User: Glutamates sit beside greasy side chains on helices that run out into a polar tail, so a binder must pair charges, cover hydrocarbon and satisfy backbone groups all at once. That is the problem at this site on a DUF2007 domain-containing protein from Bacteroidota, and the binder is an antibody Fv.

Target: MKKDEDIVKIFTGSTITVNILKEELEEAGIPSLVKNDFEAGIVAGFAGGIPNLADLYVNESDKKRAEPFVKEISGTN

Starting design: VH: QVQLKESGPGLVAPSQSLSITCTVSGLSLTSANVNWVRQPPGKGLEWLGMISYLGVEVYNSTLKSRLSISKDNSKSQIFLKMNSLQTIDDARYYCVRLRIQTSELDYWGQGTLVTVSA VL: QAVVTQESALTTSPGETVTLTCRSSTGAEKSLRRANWVQEKPDHLFTGLIGAYNARVPGVPARFSGSLIGDKAALTITGAQTEDEAIYFCALIRLFRMVFGGGTKLTVL

In silico complex, binder last:
């Protein structure tokens, strides 16, 4: 991420899906930042599947270049 | 339940075109990414291309000059056209759903056998 | 265009642990974290086993696991069973391309 540039949220989803999108953007030369504010899923006592959500951010200047990737990953069942 | 079923011509003469239809039930094509894959007899899998839920077409670069993929969302059908067939194109052709959010190839058709014969 | 390489054949015995590997012609890559694994049984019965980041497809037995070992993606079968005799394909999947390996024939004797 470039320092001193505003970042914008472009996607929210499961940790797996966010990491897929991050890798796709990285290969396209678009740096991105994952924020996983739901690491609380490691809090004691949770059994079974953990609903892990993460946010993905890019530099504002990269938002338009990232848009086709976000669109393709967003709309499947 | 989700099902994909391929329907093709069986036999194709050399240098002619192949048309295969994938009919999908239990899933809307406005929310599905569908891939075409083939398997020559006794050999491995080769990805041919895909059409995304948005209608974006992507092709295997080595075959793209001969391939066309399209769909009709209202009929729940995806179409593969391949031109200039030769015996190297003998294969079982499959349509396969990719769940891109998890990178899972989760629904496979039974495949349709295509033989190119003189 | 990447070439995906797998062992052509492996043999194991019931109860043994066996590891199948998958590597890309472009060397150690981040794409191997997303390697997909698919099983082919007679007659042309394909089943997805492993998706992105080694996640097991729902319904797949727990003896199947994915991992990254060095510059290779790996499918490990812990306690192989006779019904695991099959051909196993590795796939490298991207939004805009996909490449399959040549497949590994696993024999369980």
């Amino acid at each position: 991420m470039k320092k001193d540039e505003d970042i914008v949220k472009i996607f929210t989803g499961s940790t797996i899906t966010v990491n897929i999108l991050k890798e796709e953007l990285e290969e396209a030369g678009i740096p991105s930042l994952v924020k996983n504010d739901f690491e609380a899923g490691i809090v004691a006592g949770f059994a079974g599947g953990i609903p892990n959500l993460a946010d993905l951010y890019v530099n504002e200047s990269d938002k338009k270049r990232a848009e086709p990737f976000v669109k393709e990953i967003s709309g499947t069942n | 339940q989700v099902q994909l079923k391929e329907s093709g011509p069986g036999l194709v003469a050399p240098s002619q075109s192949l048309s295969i239809t994938c009919t999908v039930s239990g899933l809307s094509l406005t929310s599905a990414n569908v891939n075409w894959v083939r398997q020559p007899p006794g050999k491995g899998l080769e990805w041919l291309g895909m059409i995304s839920y948005l209608g974006v077409e992507v092709y295997n670069s080595t075959l793209k000059s001969r391939l066309s993929i399209s769909k009709d969302n209202s009929k729940s059908q995806i179409f593969l056209k391949m031109n200039s067939l030769q015996t190297i194109d003998d294969a079982r052709y499959y349509c396969v759903r990719l769940r891109i959010q998890t990178s899972e190839l989760d629904y496979w058709g039974q495949g349709t056998l295509v033989t190119v014969s003189a | 265009q990447a070439v995906v390489t797998q062992e052509s054949a492996l043999t194991t015995s019931p109860g043994e642990t066996v590891t199948l590997t998958c590597r890309s012609s472009t060397g150690a890559e981040k794409s191997l974290r997303r390697a997909n694994w698919v099983q082919e049984k007679p007659d042309h019965l394909f089943t997805g086993l492993i998706g992105a980041y080694n996640a097991r497809v729902p319904g797949v037995p727990a003896r199947f696991s994915g991992s990254l070992i060095g510059d290779k993606a790996a499918l490990t079968i812990t306690g192989a069973q006779t019904e695991d005799e099959a051909i196993y394909f590795c796939a490298l999947i991207r939004l805009f391309r996909m490449v399959f390996g040549g497949g590994t024939k696993l024999t369980v004797l």

How do we judge changes to it?

Expert: Every structure and binding outcome here comes from computation, with no experiment behind it. Each round is compared with the reference, the best design so far. Binder residues carry HC or LC, for heavy or light chain, and unprefixed residues are the target's. Numbering is sequential along each chain, rather than by an antibody scheme.

User: HC R99, in CDR-H3, rests against N77 and hydrogen-bonds to its backbone. Does HC R99->N weaken the predicted interaction?

Expert: Yes, sharply, and no reliable pose emerges. In these surroundings, the shorter asparagine may leave the target's tail poorly held.

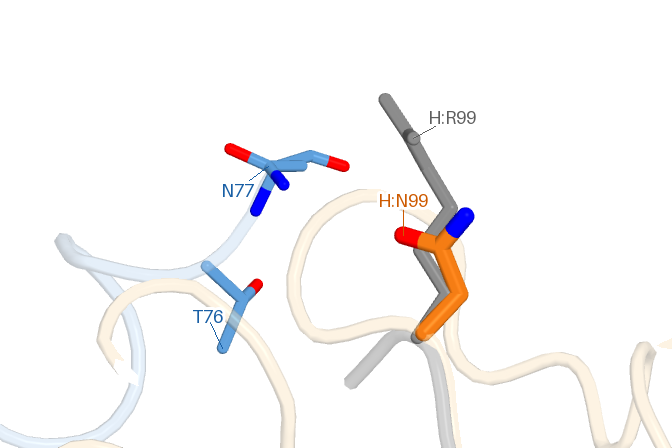
HC R99->N laid onto the earlier pose near T76 and N77, with the old side chain gray, the new one orange and target residues blue. The close-ups each come from a single predicted structure, whose polar contacts are dashed; the text counts only contacts that most of the models share.

User: LC R34, in CDR-L1, forms salt bridges with E23 and E24. Does LC R34->S undermine what the reference does well?

Expert: Yes, predicted binding falls steeply, and the pose is uncertain. Serine probably lacks both the reach and the charge to engage these glutamates.

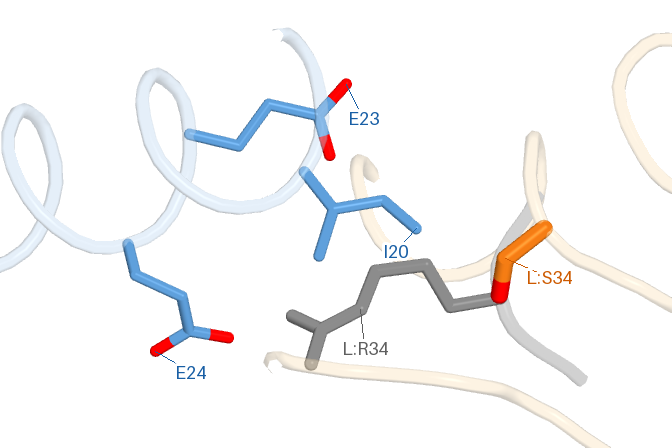
LC R34->S near I20, E23 and E24.

User: HC L54 lies against K71 and E72, while HC Q101 contacts T17 and hydrogen-bonds to I73 and T76. Where does HC L54->I with HC Q101->R land?

Expert: On par with the reference in the predictions, so neither is kept. Isoleucine covers the same residues. Arginine loses the bonds to I73 and T76 but still meets T17, partly through its own backbone, which may explain the tolerance.

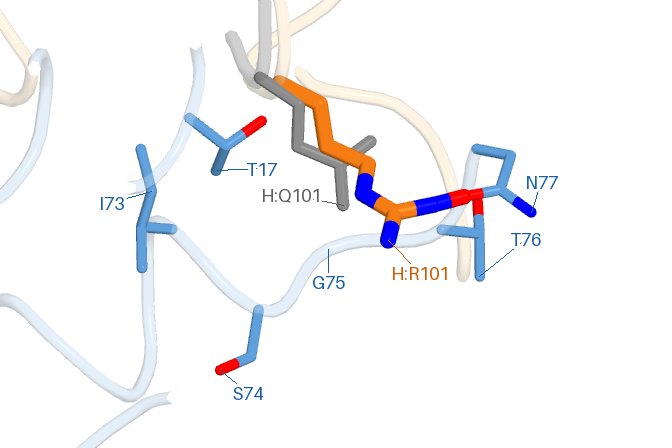
HC Q101->R with T17 and the stretch from I73 to N77.

User: HC S103, in CDR-H3, only grazes I20. Does HC S103->F weaken the interaction?

Expert: Yes, the predicted loss is large, with no trustworthy pose. A ring could suit an isoleucine neighbour, but there may be no room for one here.

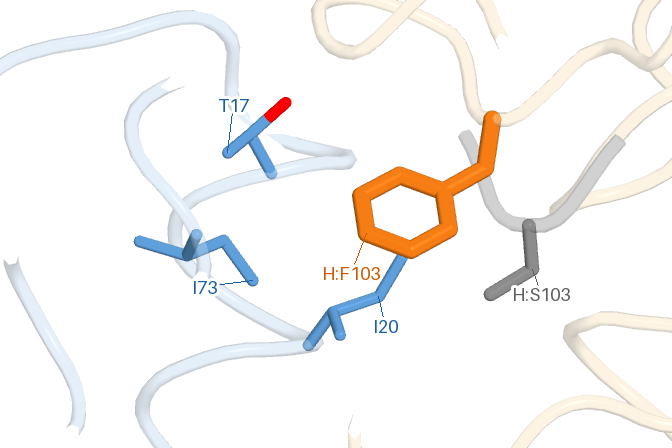
HC S103->F near T17, I20 and I73.

User: LC A55, in CDR-L2, just brushes I16. Does LC A55->W undermine the reference?

Expert: No, it is predicted to keep pace, and is not adopted. Tryptophan settles against I16, while HC R99 loses its bond to N77. This spot seems to accept bulk without rewarding it.

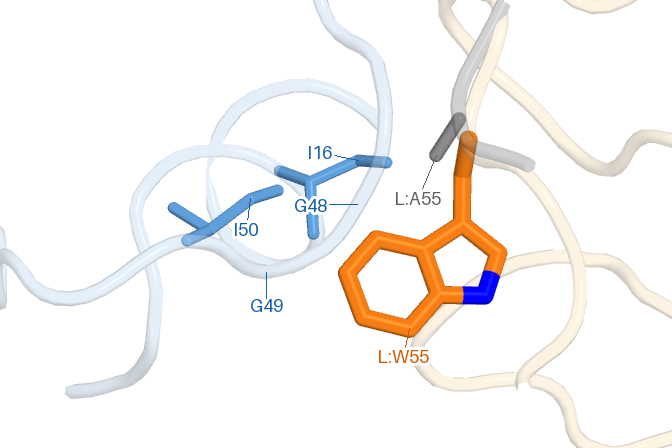
LC A55->W near I16 and G48 to I50, with the old binder laid onto the new pose.

User: Back at HC S103 and its faint contact with I20, where does HC S103->N land?

Expert: Level with the reference in the model, so serine stays. Asparagine also just skims I20; elsewhere, HC Q101 bonds to the G75 backbone and LC Y53 reaches I16. A modest polar group apparently fits where phenylalanine does not.

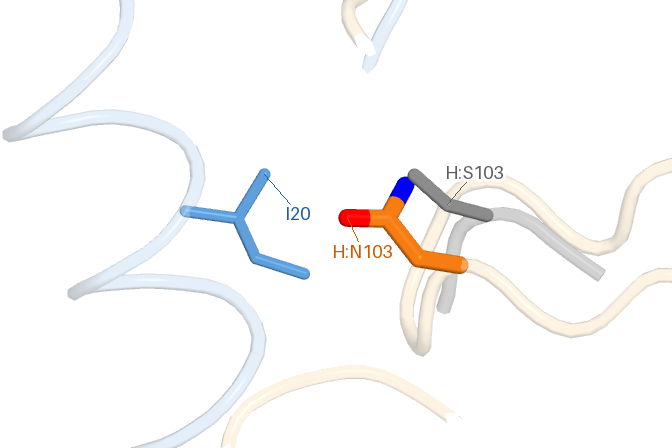
HC S103->N beside I20.

User: HC N33 hardly reaches T76, and HC L54 covers K71 and E72. Does HC N33->H with HC L54->R weaken the interaction?

Expert: No, the predicted interaction is essentially unaffected, and the reference stands. Histidine bonds to the E72 backbone. Arginine forms a salt bridge with E72 but sits near the positive K71, so attraction and repulsion may offset each other.

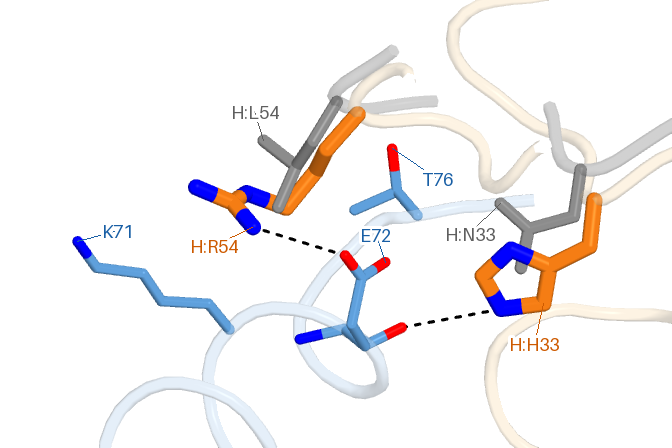
HC L54->R and HC N33->H with K71, E72 and T76.

User: LC Y53 lies across N19, I20 and E23, hydrogen-bonding to E23 and the N19 backbone. Does LC Y53->A undermine the reference?

Expert: Yes, severely in the predictions, which cannot place the binder with confidence. The likely cause is losing both a ring that covers the helix and its hydrogen-bonding hydroxyl.

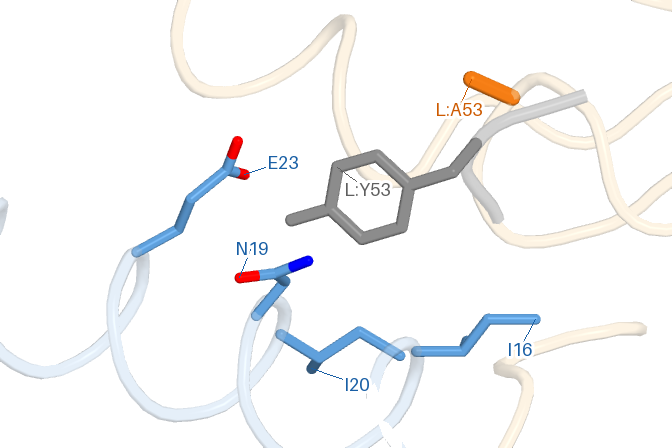
LC Y53->A laid onto the earlier pose near I16, N19, I20 and E23.

User: HC L27 scarcely meets N77. HC Y53 rests on K71, E72, G75 and T76, bonding to the K71 and G75 backbones. Where does HC L27->N with HC Y53->N land?

Expert: Far below the reference in predicted binding, without a dependable pose. Losing the ring may uncover the helix end, or losing leucine may unsettle CDR-H1; the pair cannot tell us which.

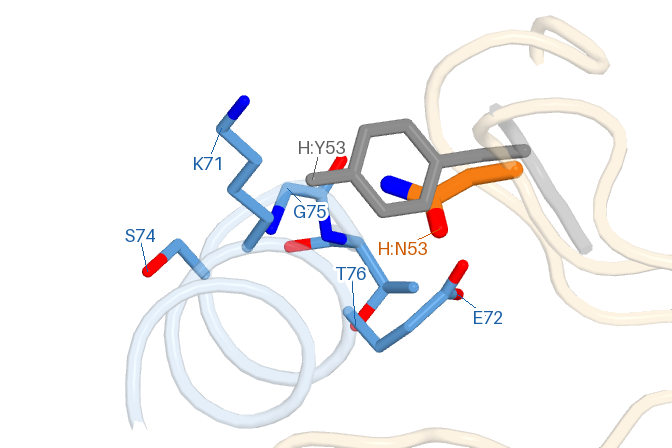
HC Y53->N laid onto the earlier pose near K71, E72 and S74 to T76.

User: HC I100 leans on I73, and HC T102 lightly touches I16 and I20. Does HC I100->V with HC T102->I weaken the interaction?

Expert: No, it is predicted to tighten, and this becomes the reference. Valine keeps I73, and isoleucine still only grazes I16 and I20. Elsewhere, LC R97 pairs with E27, LC R34 presses against E24 and LC Y53 reaches I16, while LC A52 leaves I20. The binder may seat better overall, but neither change can be credited alone.

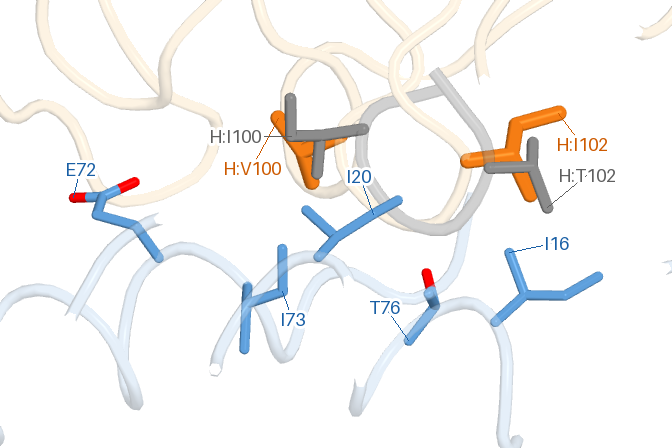
HC I100->V and HC T102->I with I16, I20, E72, I73 and T76.

User: HC R99 bonds to the N77 backbone, and LC R34 now rests on I20 besides bridging E23 and E24. Does HC R99->H with LC R34->V undermine the new reference?

Expert: Yes, the computed drop is large and the pose unresolved. Removing the charge at LC 34 could be enough, as the serine variant suggests, though histidine may contribute.

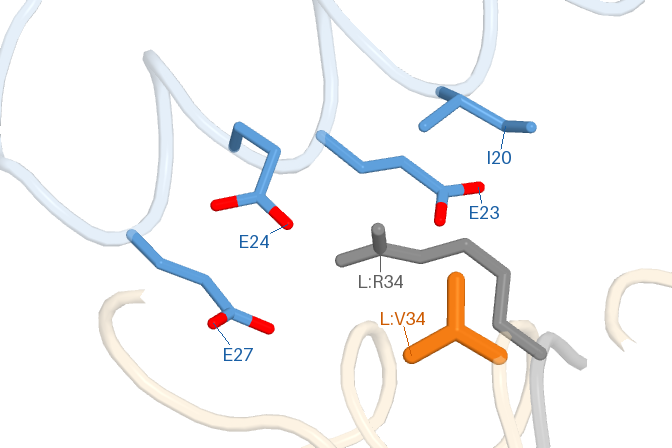
LC R34->V laid onto the earlier pose near I20, E23, E24 and E27.

User: HC V100 contacts I73. LC L95 nestles among E24, F69, E72 and I73, with its backbone bonded to E24. Where does HC V100->G with LC L95->M land?

Expert: Far below in the predictions, with no convincing pose. Glycine removes a greasy contact and may loosen CDR-H3, while methionine may fit less snugly than leucine. Either could be responsible.

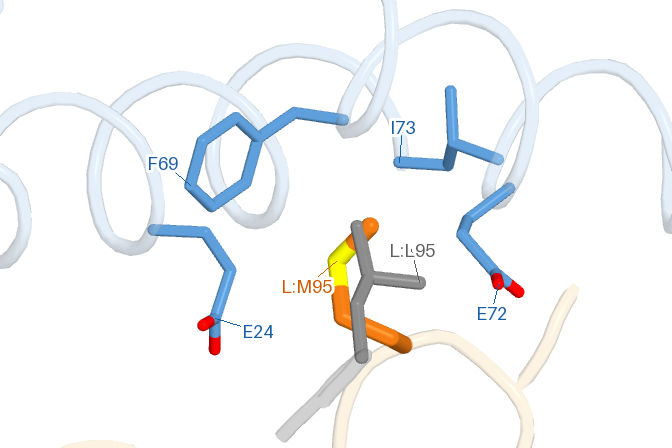
LC L95->M near E24, F69, E72 and I73.

User: HC V58, in CDR-H2, has no lasting target contact, and HC R99 still bonds to the N77 backbone. Does HC V58->Y with HC R99->N weaken the interaction?

Expert: No, the modelled interaction tightens, and both are carried forward. Tyrosine lies against E72 and hydrogen-bonds to it. Asparagine touches N77, and HC R97 now bonds to that residue, although LC R97 loses E27. HC R99->N alone fared badly in the starting design, so its effect seems to depend on context; the tyrosine or the earlier CDR-H3 changes may compensate.

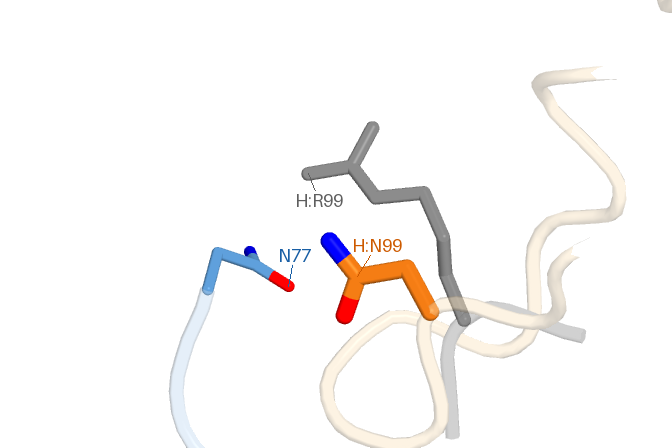
HC R99->N beside N77.

User: In CDR-L3, LC R94 lies along E24 and forms a salt bridge with E27, while LC F96 covers P68, F69 and E72. Does LC R94->H with LC F96->L undermine the reference?

Expert: Yes, heavily, by prediction. Histidine offers E27 only a hydrogen bond, and leucine retains only E72. Lost charge pairing and lost aromatic cover probably both matter, but are not separated here.

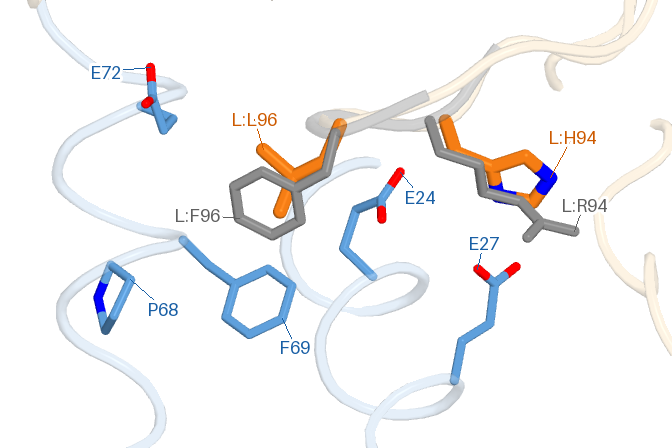
LC F96->L and LC R94->H with E24, E27, P68, F69 and E72.

User: HC Y53 now sits against E72, S74 and G75, bonding to the K71 and G75 backbones. Where does HC Y53->H land?

Expert: Above the reference in the predictions, so it takes over. Histidine bonds to the K71 and S74 backbones and rests on E72 and T76. HC S31 and HC R97 engage the N77 backbone and HC V100 reaches T76, though HC Q101 lets go of I73 and G75. A smaller polar ring may let the tail settle more closely.

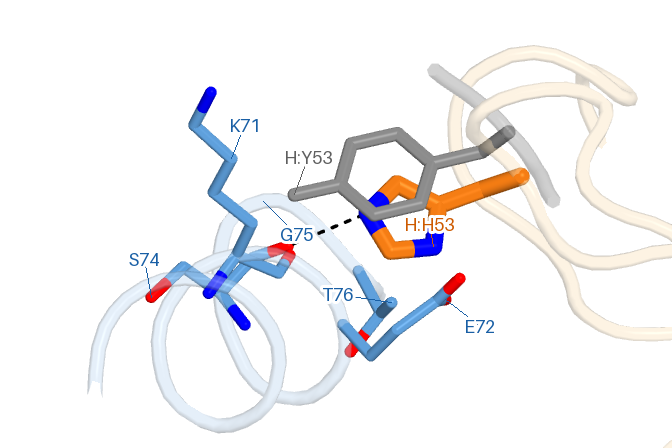
HC Y53->H with K71, E72 and S74 to T76.

User: LC Y53 spans I16, N19, I20 and E23, bonding to E23 and the I20 backbone. LC L95 contacts E24, F69 and I73. Does LC Y53->L with LC L95->K weaken the interaction?

Expert: Yes, greatly, in the model. The new leucine touches only I16, and lysine finds no stable partner. Plausibly, leucine cannot replace a hydrogen-bonding ring, and a charge suits F69 and I73 poorly, though their shares are unknown.

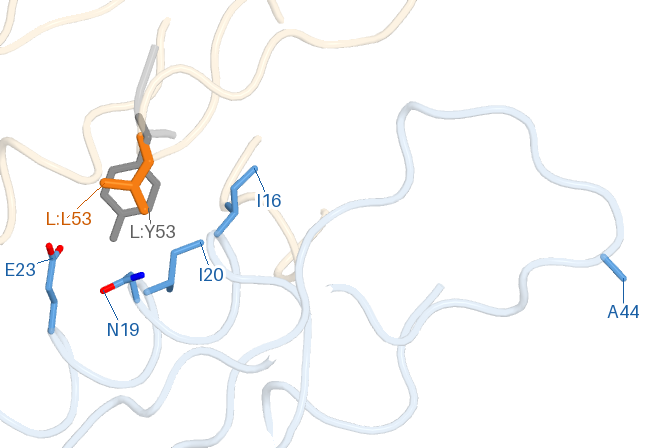
LC Y53->L near I16, N19, I20, E23 and A44.

User: LC R34 still rests on I20 and pairs with E23 and E24. Does LC R34->Y undermine the reference?

Expert: Yes, predicted binding is clearly weaker. Tyrosine lies against I20 and E23 without salt bridges, and LC Y53 loses its bonds to both. LC R94 picks up E24 and LC R97 picks up E27. Bulk seems to preserve some packing without replacing the charge.

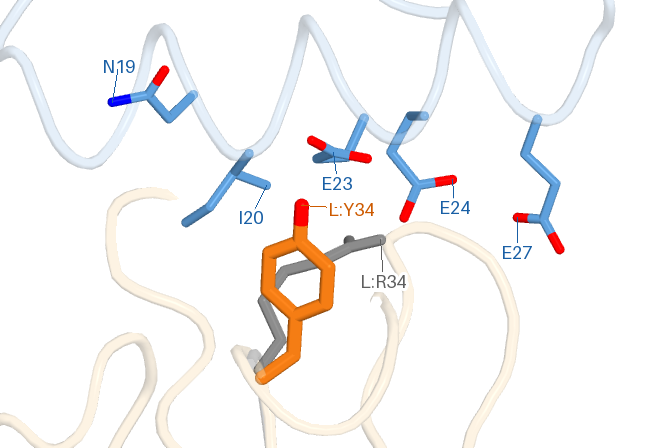
LC R34->Y near N19, I20, E23, E24 and E27.

User: HC S52 hydrogen-bonds to E72, and LC I93 is only just in contact with E24. Where does HC S52->K with LC I93->N land?

Expert: Far below in predicted binding. Lysine touches E72 without forming a salt bridge, HC Y58 loses its hold on E72, and asparagine makes no persistent contact. Lysine may crowd the site, though the LC change could also cost something.

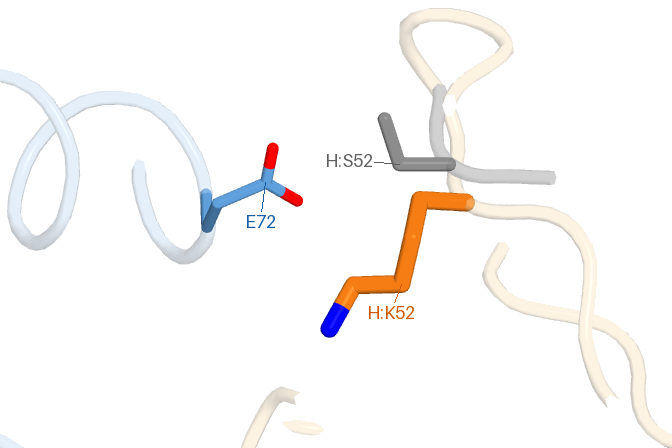
HC S52->K beside E72.

User: Which design comes out best overall?

Expert: The one combining HC Y53->H, HC V58->Y, HC R99->N, HC I100->V and HC T102->I, with the LC unchanged. It is predicted to bind far better than the start, with a confidently modelled interface.

Its sequence: VH: QVQLKESGPGLVAPSQSLSITCTVSGLSLTSANVNWVRQPPGKGLEWLGMISHLGVEYYNSTLKSRLSISKDNSKSQIFLKMNSLQTIDDARYYCVRLNVQISELDYWGQGTLVTVSA VL: QAVVTQESALTTSPGETVTLTCRSSTGAEKSLRRANWVQEKPDHLFTGLIGAYNARVPGVPARFSGSLIGDKAALTITGAQTEDEAIYFCALIRLFRMVFGGGTKLTVL

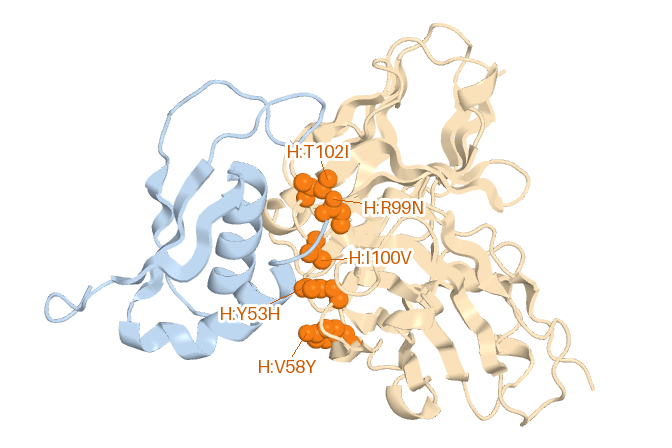
The whole final complex, with the target pale blue, the binder pale orange and side chains that differ from the start as orange spheres.

User: So what does this target want from a binder?

Expert: The predictions favor long, positive side chains facing E23, E24 and E27. The evidence is clearest for LC R34, with LC R33 and LC R94 alongside. They also favor a hydrogen-bonding ring at LC 53, across I20 and E23.

The greasy surface appears to suit LC L95 and LC F96 at F69, HC V100 at I73 and HC I102 at I16, although these were changed only in pairs. E72 is served by neutral donors, HC S52 and HC Y58. Toward the tail, the predictions favor compact HC H53, with HC S31, HC R97 and HC Q101 supplying hydrogen bonds.

They argue against removing the charge at LC 34, stripping the ring from LC 53 or putting a bulky ring at HC 103. Nor does a nearby glutamate guarantee that added positive charge helps: the variants with arginine at HC 54 or lysine at HC 52 or LC 95 bring no predicted gain.